# Antibody Fv substitutions against an Elioraea phage tail fiber protein

The target was a phage tail fiber protein from Elioraea sp., and the sequence used may represent a single domain of it. The binder was a 228-residue antibody Fv made of a VH and a VL chain.

Target sequence: MASNLTTAGATFAMAALAGTYWLGLGTGQNPAGLVGEASTSGTGYARVPVIVTPSGPVGTNDSAATFTGFTVTQGAFTHGGLFTAQTGGECRWVGSLNAAVNIQAGVPITIQPGDLDVEVEVTA

Starting Fv: VH: QVQLVQSGAEVKKPGSSVKVSCKASGGTFSSYYAIWVRQAPGQGLEWMGRIFLKEGTPNYAQKFQGRVTITADKSTTTAYMELSSLRSEDTAVYYCARQLLPKYGGALVDWGQGTLVTVSS VL: DIQMTQSPSTLSASVGDRVTITCRASQSFTKNIAWYQQKPGKAPKLLIYKASNLASGVPSRFSGSGSGTEFTLTISSLQPDDFATYYCQQRQLNGYTFGQGTKLEIK

Structure prediction before any mutation:
């Protein structure tokens, strides 16, 4: 059984999940959170601020979230995580990106408005 | 309920530019992308670019980078697409469409009627 | 970038048939796939969003399913009004990708 939440229940849950986070990039996910997050040590990678705005059982970013300052190429990343802090903190949501992003030295990455989709699943 | 109305058909010479408008009416103003897609005769759909009306920030398909300029006037809820250095292969119907944030997962929920641009000498 | 390949390119069927159109993505990231119907001389019309959600006003004979890299559009009992070209579409981080189209012809 995938989900027991009605539309109203999922909307309530999304309202609680929405808000301001730090967005991190990784290669996978598990119940504990984001797997394979990009390395921070001497690389120029750091989590960036993002605001998740809810609409019913889904949420998205209403403004761009931009990673800049990369000094080390780290390759492809396929997942995003929403953290309560720039370092450490609690991962409250993790999911696949619509397309992989490549961390390349000197090349910024922009998560444009609407490119971060956060969903609370509604029963079938 | 939202209607997207595009400017009329145009006949253009190679090397010139065309600017197509797309005005949204009806419904309530909300955060959305205006998206430009074209379709050459007998061909499929090809994304050209988009603009986020709230911020006015455009984003272009690689194929059209350098030739396309997408702008918006949020006071009139109108998006514009200008394609320069026209060639005969740019003959197509140009559609605008609307992606609402966040509801539909990137689906294009409303479409304009299309604007035929014919490029011939 | 994600590429979307539809099969078949052309499909001939009779009124009342069950038809299935497949769309394959080169990579899997989300279920944010949409299906559109386009009749000659008209703009595309949204049928399905988020792989399986029926858009407003679309007849219940249309359904969508799939996950990963493979998604399907099904028409349970083909009607004369269903003669059209069908496109799948996925939103990417940098924009949008459409399948090449499937022309559904009435036999």

The site combined strands and loops from several stretches of the target: S55 to S63, T78, S96 to V101, and T110 to E119. It offered the acidic side chains of D62, D115, D117 and E119, along with nonpolar surface at residues such as V58, L97 and P113. Antibody residues carry a VH or VL label here and are numbered sequentially along each chain, not by an antibody numbering scheme. Residues without a chain label belong to the target.

In the starting model, VH R50, VH K54, VL R91 and VL K50 formed salt bridges with D115, D62, D117 and E119, respectively. VH Y33, VH F52 and VH L101 gathered around P113, while VH P102 rested on S55, V58 and T60. VL F29 lay against T78 and L97.

All structures and outcomes came from computer prediction, and none was measured at the bench. Each step was built on and compared with the reference, meaning the best design up to that point.

## 1. VL R91N

The substitution VL R91N, in CDR-L3, was expected to hurt binding. The arginine had formed a salt bridge with D117 and a hydrogen bond to the backbone of G114. Asparagine is neutral and much shorter, so it probably could neither reach the same partners nor offset the acidic charge. The variant could not be placed on the target with confidence, and the starting design remained the reference.

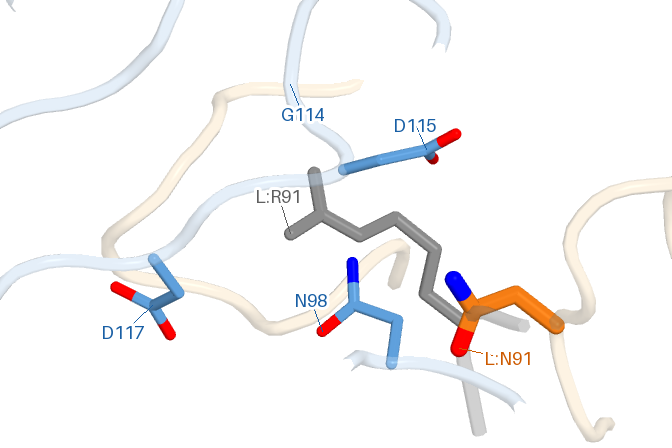
VL R91N is shown near target N98, G114, D115 and D117, with the old side chain in gray, the new one in orange and target residues in blue. Only one of the repeated predictions is pictured each time, with dashes for its possible hydrogen bonds; the text goes by what most predictions agree on, which may be fewer bonds.

## 2. VH T57S

With VH T57S in CDR-H2, predicted binding was essentially unchanged. The threonine had only grazed Q112, and the serine made no consistent contact. Removing one methyl group at the fringe of the interface apparently mattered little. The substitution was not carried forward.

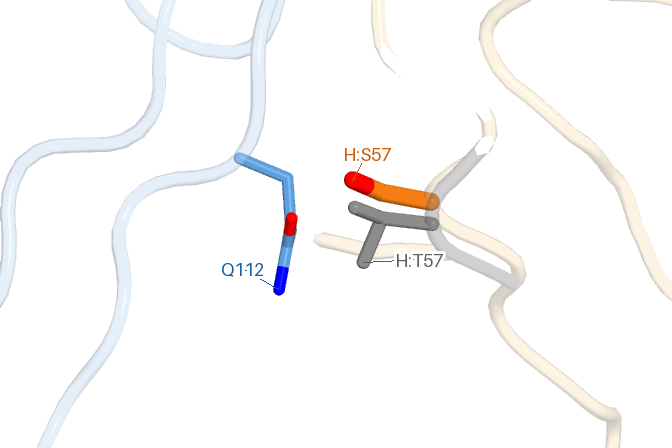
VH T57S is shown beside target Q112.

## 3. VH N59I

VH N59I, also in CDR-H2, was inferior by the score. The asparagine had made only marginal contact with Q112, yet the isoleucine variant had no reliable binding pose. So small a contact does not explain the decline. A branched, nonpolar side chain may have fitted poorly beside the polar glutamine, or may have disturbed the antibody loop. The reference kept its asparagine.

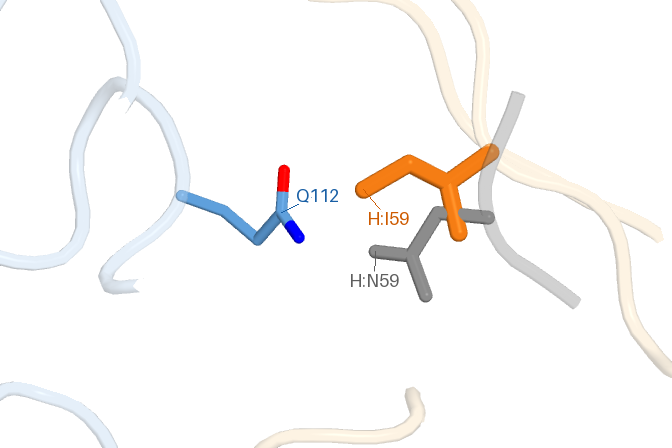
Target Q112 is drawn next to VH N59I.

## 4. VH R50K/VL L93A

The pair VH R50K/VL L93A was predicted to destabilize the complex. VH R50 in CDR-H2 had formed a salt bridge with D115, and VL L93 in CDR-L3 had packed against I111 and D115. Lysine keeps the charge but lacks arginine's broad hydrogen-bonding group, while alanine gives up most of leucine's packing surface.

Both changes thus bore on the area around D115, and either could have been responsible. The variant's placement was too uncertain to assign new contacts, and neither substitution was kept.

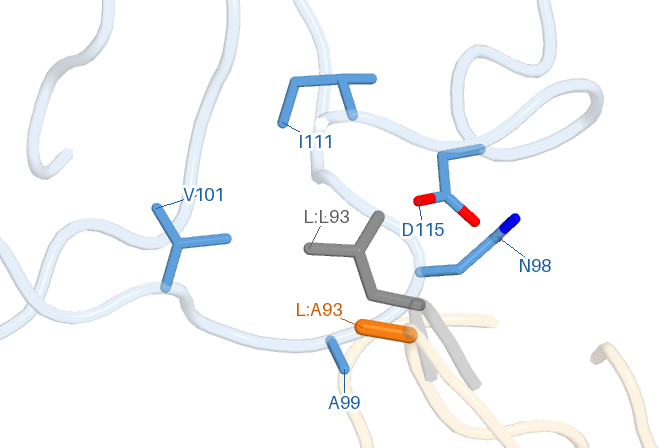
VL L93A is shown with target N98, A99, V101, I111 and D115.

## 5. VL T30I

Introducing VL T30I into CDR-L1 was expected to hurt the interaction. The threonine had been hydrogen-bonded to N98, in a target loop. Isoleucine is similarly branched but bulkier and has no hydroxyl, so the loss of a polar partner for N98 is a plausible cause. No dependable pose emerged, and the reference stayed as it was.

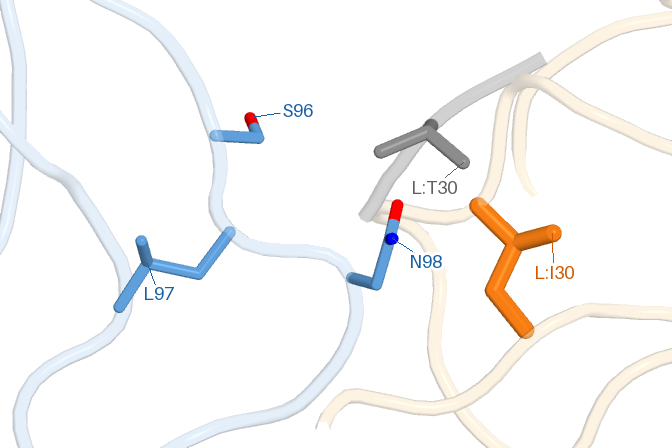
VL T30I, laid onto the earlier design's pose, is shown near target S96, L97 and N98.

## 6. VH Y33D/VL F29L

Together, VH Y33D/VL F29L gave a design that was inferior by the score. VH Y33 in CDR-H1 had packed against P113 and hydrogen-bonded to its backbone. VL F29 in CDR-L1 had covered T78 and L97, with a main-chain hydrogen bond to S96.

Aromatic rings pack well against proline, whereas aspartate offers little surface and brings negative charge to an already acidic site. Leucine remains hydrophobic but is smaller than phenylalanine and not flat. The effects could not be separated, and the model did not settle on a trustworthy arrangement. Both aromatic residues stayed in the reference.

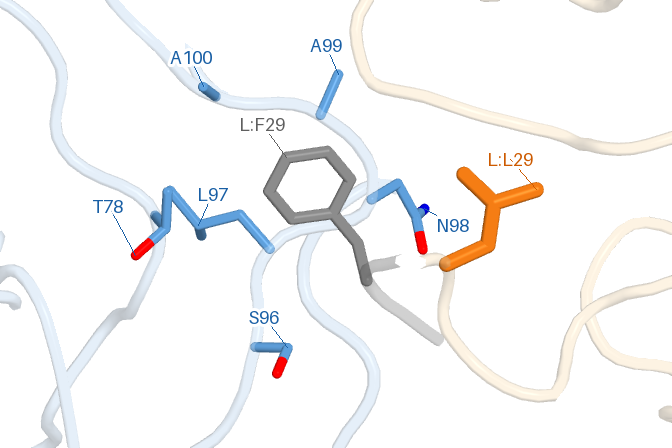
VL F29L is overlaid on the earlier design's pose, with target T78, S96, L97, N98, A99 and A100.

## 7. VL K50Y/R91T

The double substitution VL K50Y/R91T was predicted to destabilize the complex. VL K50 in CDR-L2 had paired with E119, and VL R91 had engaged D117 and the G114 backbone. Two neutral replacements removed the positive charges facing this acidic strand, and the variant could not be docked convincingly.

The result agreed with step 1, but it did not show what VL K50Y would do alone. Neither change was adopted.

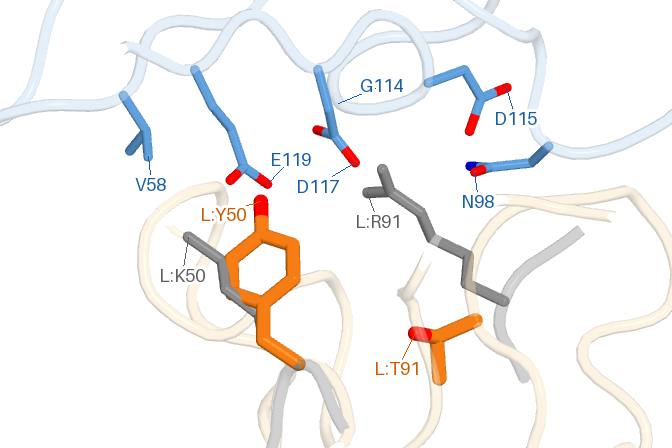
VL K50Y/R91T, laid onto the earlier design's pose, appears with target V58, N98, G114, D115, D117 and E119.

## 8. VH G105R

VH G105R, in CDR-H3, was predicted to stabilize the complex. The glycine had made no consistent contact with the target. The arginine packed against V58 and D117, formed a salt bridge with D117, and hydrogen-bonded to the backbones of G59 and V118.

Arginine likely suited this spot because its long chain could lie along the target's strands while its charged tip met both an acid and backbone carbonyls. This variant became the reference.

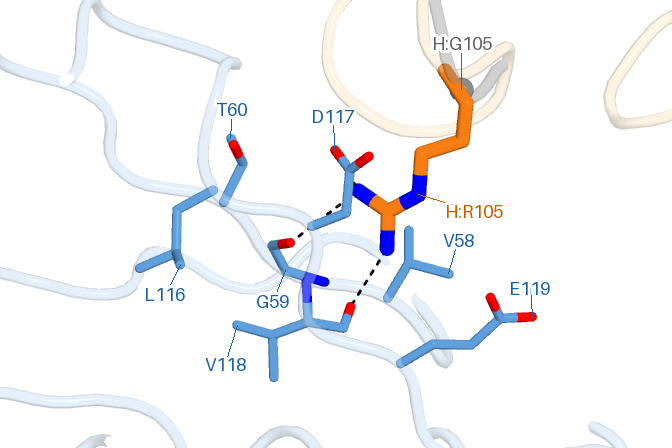
VH G105R is shown among target V58, G59, T60, L116, D117, V118 and E119.

## 9. VL A51T

Adding VL A51T in CDR-L2 was expected to help binding. Neither the alanine nor the threonine made steady contact with the target. Elsewhere, VL K31 gained a hydrogen bond to S96 and VL R91 packed against G114. The salt bridge from VH R50 to D115 was lost, as was a hydrogen bond from VL N32 to N98.

This mixed exchange does not clearly explain the gain, although the threonine may have acted indirectly by adjusting the neighboring CDR-L1. It joined VH R105 in the reference.

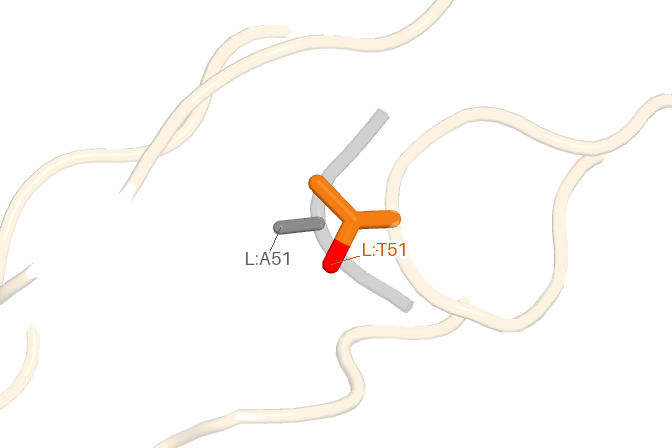
VL A51T is shown with no target residue close enough to be drawn.

## 10. VH Q99R/VL Q92V

The combination VH Q99R/VL Q92V was superior by the score. Neither glutamine had engaged the target consistently. VH R99 in CDR-H3 formed a salt bridge with D115, packed against G114 and hydrogen-bonded to its backbone. VL V92 in CDR-L3 merely brushed A99.

VH R50 also regained its salt bridge with D115. Meanwhile, VH K54 lost its bridge to D62, and VH R105 lost its hydrogen bonds to the G59 and V118 backbones. Another arginine at the acidic loop is a reasonable explanation for the net gain, but neither substitution was tested alone, so the credit belongs to the pair. Both entered the reference.

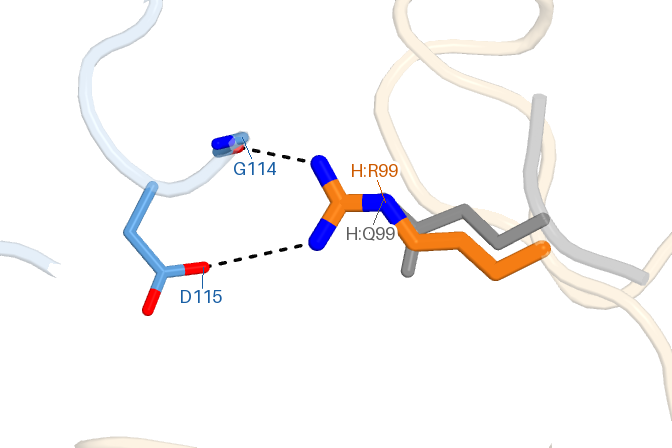
VH Q99R is shown beside target G114 and D115.

## 11. VL R91H

VL R91H was expected to hurt binding severely. In the reference, this CDR-L3 arginine now formed salt bridges with both D115 and D117, packed against N98 and hydrogen-bonded to the G114 backbone. Histidine is shorter and mostly uncharged at neutral pH, so it was probably unable to span the two aspartates. The prediction gave no secure placement for the variant, and the arginine was retained.

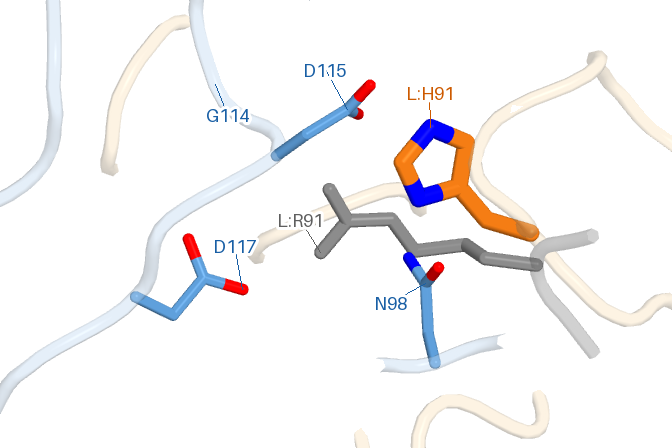
VL R91H is drawn with target N98, G114, D115 and D117.

## 12. VL R91L

With VL R91L, the complex was predicted to be strongly destabilized. Leucine could mimic part of arginine's hydrocarbon stem, but not its salt bridges or its hydrogen bond to G114. The binding pose was again uncertain, and the reference was unchanged.

Asparagine, histidine and leucine had each fared worse here as single substitutions, as had threonine within a pair. Their shared lack of a long, positively charged side chain is the likeliest reason.

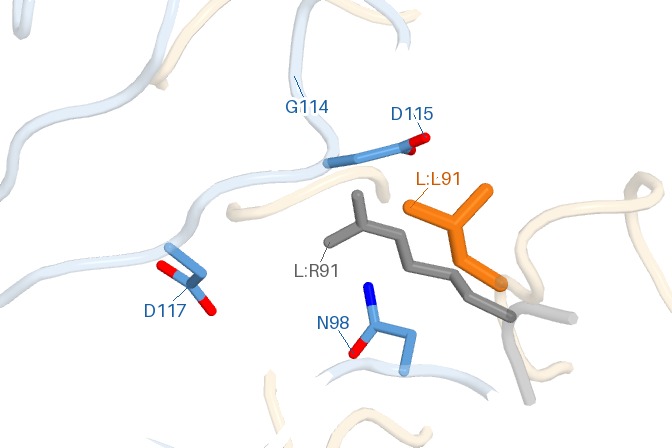
Target N98, G114, D115 and D117 are shown around VL R91L.

## 13. VL N32Y

The CDR-L1 substitution VL N32Y was expected to help. The asparagine had hydrogen-bonded to D117, whereas the tyrosine bonded to E119, further along the same strand. VH K54 recovered its salt bridge with D62, VL F29 gained packing against S96, and VL K31 gained a hydrogen bond to the S96 backbone. VH R105 no longer packed against D117.

The longer side chain may have let the loop sit better against S96 while still supplying a donor to an acidic residue. The tyrosine was carried into the new reference.

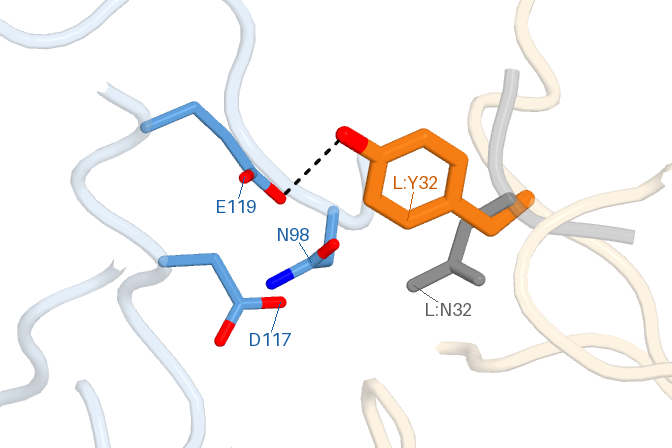
VL N32Y is shown near target N98, D117 and E119.

## 14. VH F52Y

VH F52Y, in CDR-H2, was far inferior by the score. The phenylalanine had packed against P113. The tyrosine kept that contact, packed against D62 as well, and hydrogen-bonded to both the side chain and the backbone of D62. VH K54, VH E55 and VH P102 gained packing against D62, S63 and G59, respectively, while VL L93 lost contact with V101.

These contacts do not account for so large a decline. Accommodating the hydroxyl may have shifted the Fv toward the D62 loop at the expense of the overall fit. Added contacts did not guarantee a better prediction, and the reference kept phenylalanine.

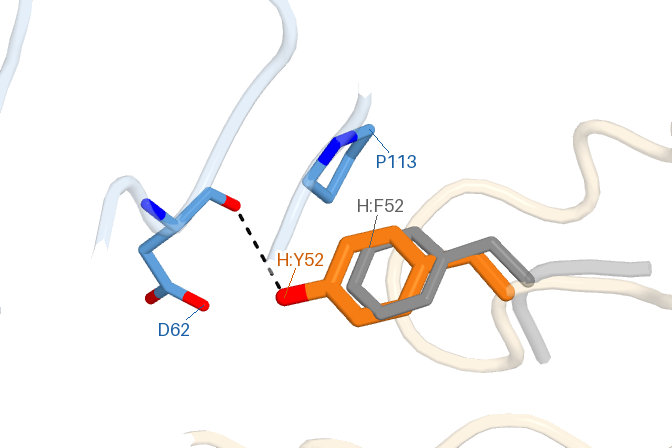
VH F52Y is shown with target D62 and P113.

## 15. VL K31L

Placing VL K31L in CDR-L1 was predicted to destabilize the complex greatly. The lysine had packed against S96 and N98 and hydrogen-bonded to the S96 backbone, whereas the leucine only skimmed N98. VL F29 also lost its packing against S96 and L97, and VL N94 lost a hydrogen bond to the T110 backbone.

VH P102 gained contact with G59, and VH R105 gained packing and a salt bridge with D117, but these evidently did not compensate. The lysine's reach and polar tip probably helped hold VL against this part of the target. The substitution was not kept.

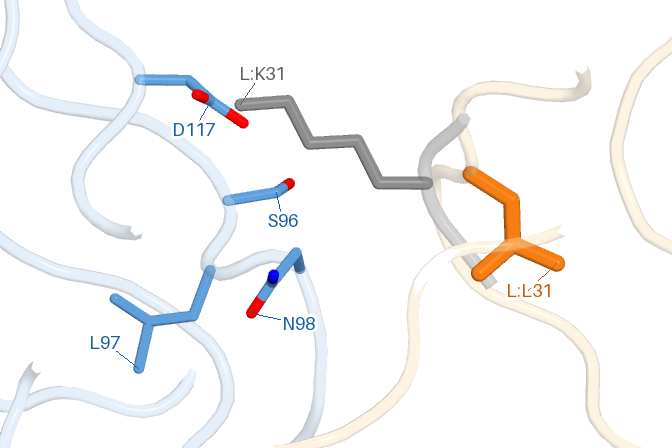
VL K31L is shown near target S96, L97, N98 and D117.

## The resulting design

The best design overall was the reference established in step 13, carrying VH Q99R/G105R and VL N32Y/A51T/Q92V. It was far superior to the starting Fv by the score, and its interface was predicted with confidence.

Final Fv: VH: QVQLVQSGAEVKKPGSSVKVSCKASGGTFSSYYAIWVRQAPGQGLEWMGRIFLKEGTPNYAQKFQGRVTITADKSTTTAYMELSSLRSEDTAVYYCARRLLPKYRGALVDWGQGTLVTVSS VL: DIQMTQSPSTLSASVGDRVTITCRASQSFTKYIAWYQQKPGKAPKLLIYKTSNLASGVPSRFSGSGSGTEFTLTISSLQPDDFATYYCQQRVLNGYTFGQGTKLEIK

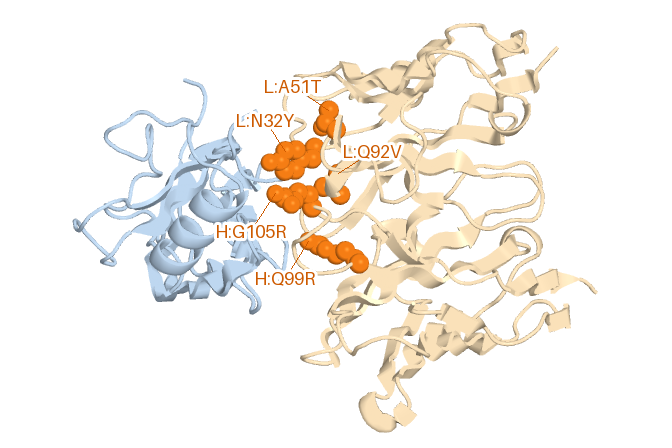
The whole final complex is shown with the target in pale blue, the binder in pale orange and the side chains that differ from the start as orange spheres.

## What this target wants from a binder

The predictions favored long, positively charged side chains facing the target's acidic residues. In the final model, VL R91 bridged D115 and D117, and it was the position with the most evidence behind it. VH R50 and VH R99 also met D115, VH R105 and VL K50 paired with E119, and VH K54 paired with D62. VL Y32 added a hydrogen bond to E119.

Beside this charged network, the models favored aromatic and other nonpolar packing. VH Y33, VH F52 and VH L101 surrounded P113, VH P102 covered S55, V58 and T60, and VL L93 rested on V101. Around S96 to A100, the preferred arrangement combined the ring of VL F29 with the long, hydrogen-bonding side chain of VL K31. VL N94 bonded to the backbones of T110 and Q112. Away from direct contact, threonine was favored over alanine at VL 51.

The predictions argued most strongly against shorter, neutral residues at VL 91, leucine at VL 31 and an added hydroxyl at VH 52. They also disfavored isoleucine in place of the polar residues at VL 30 and VH 59. Trimming the side chains at VH 50 and VL 93, or replacing the rings at VH 33 and VL 29, was unfavorable too, though those changes were assessed only in pairs.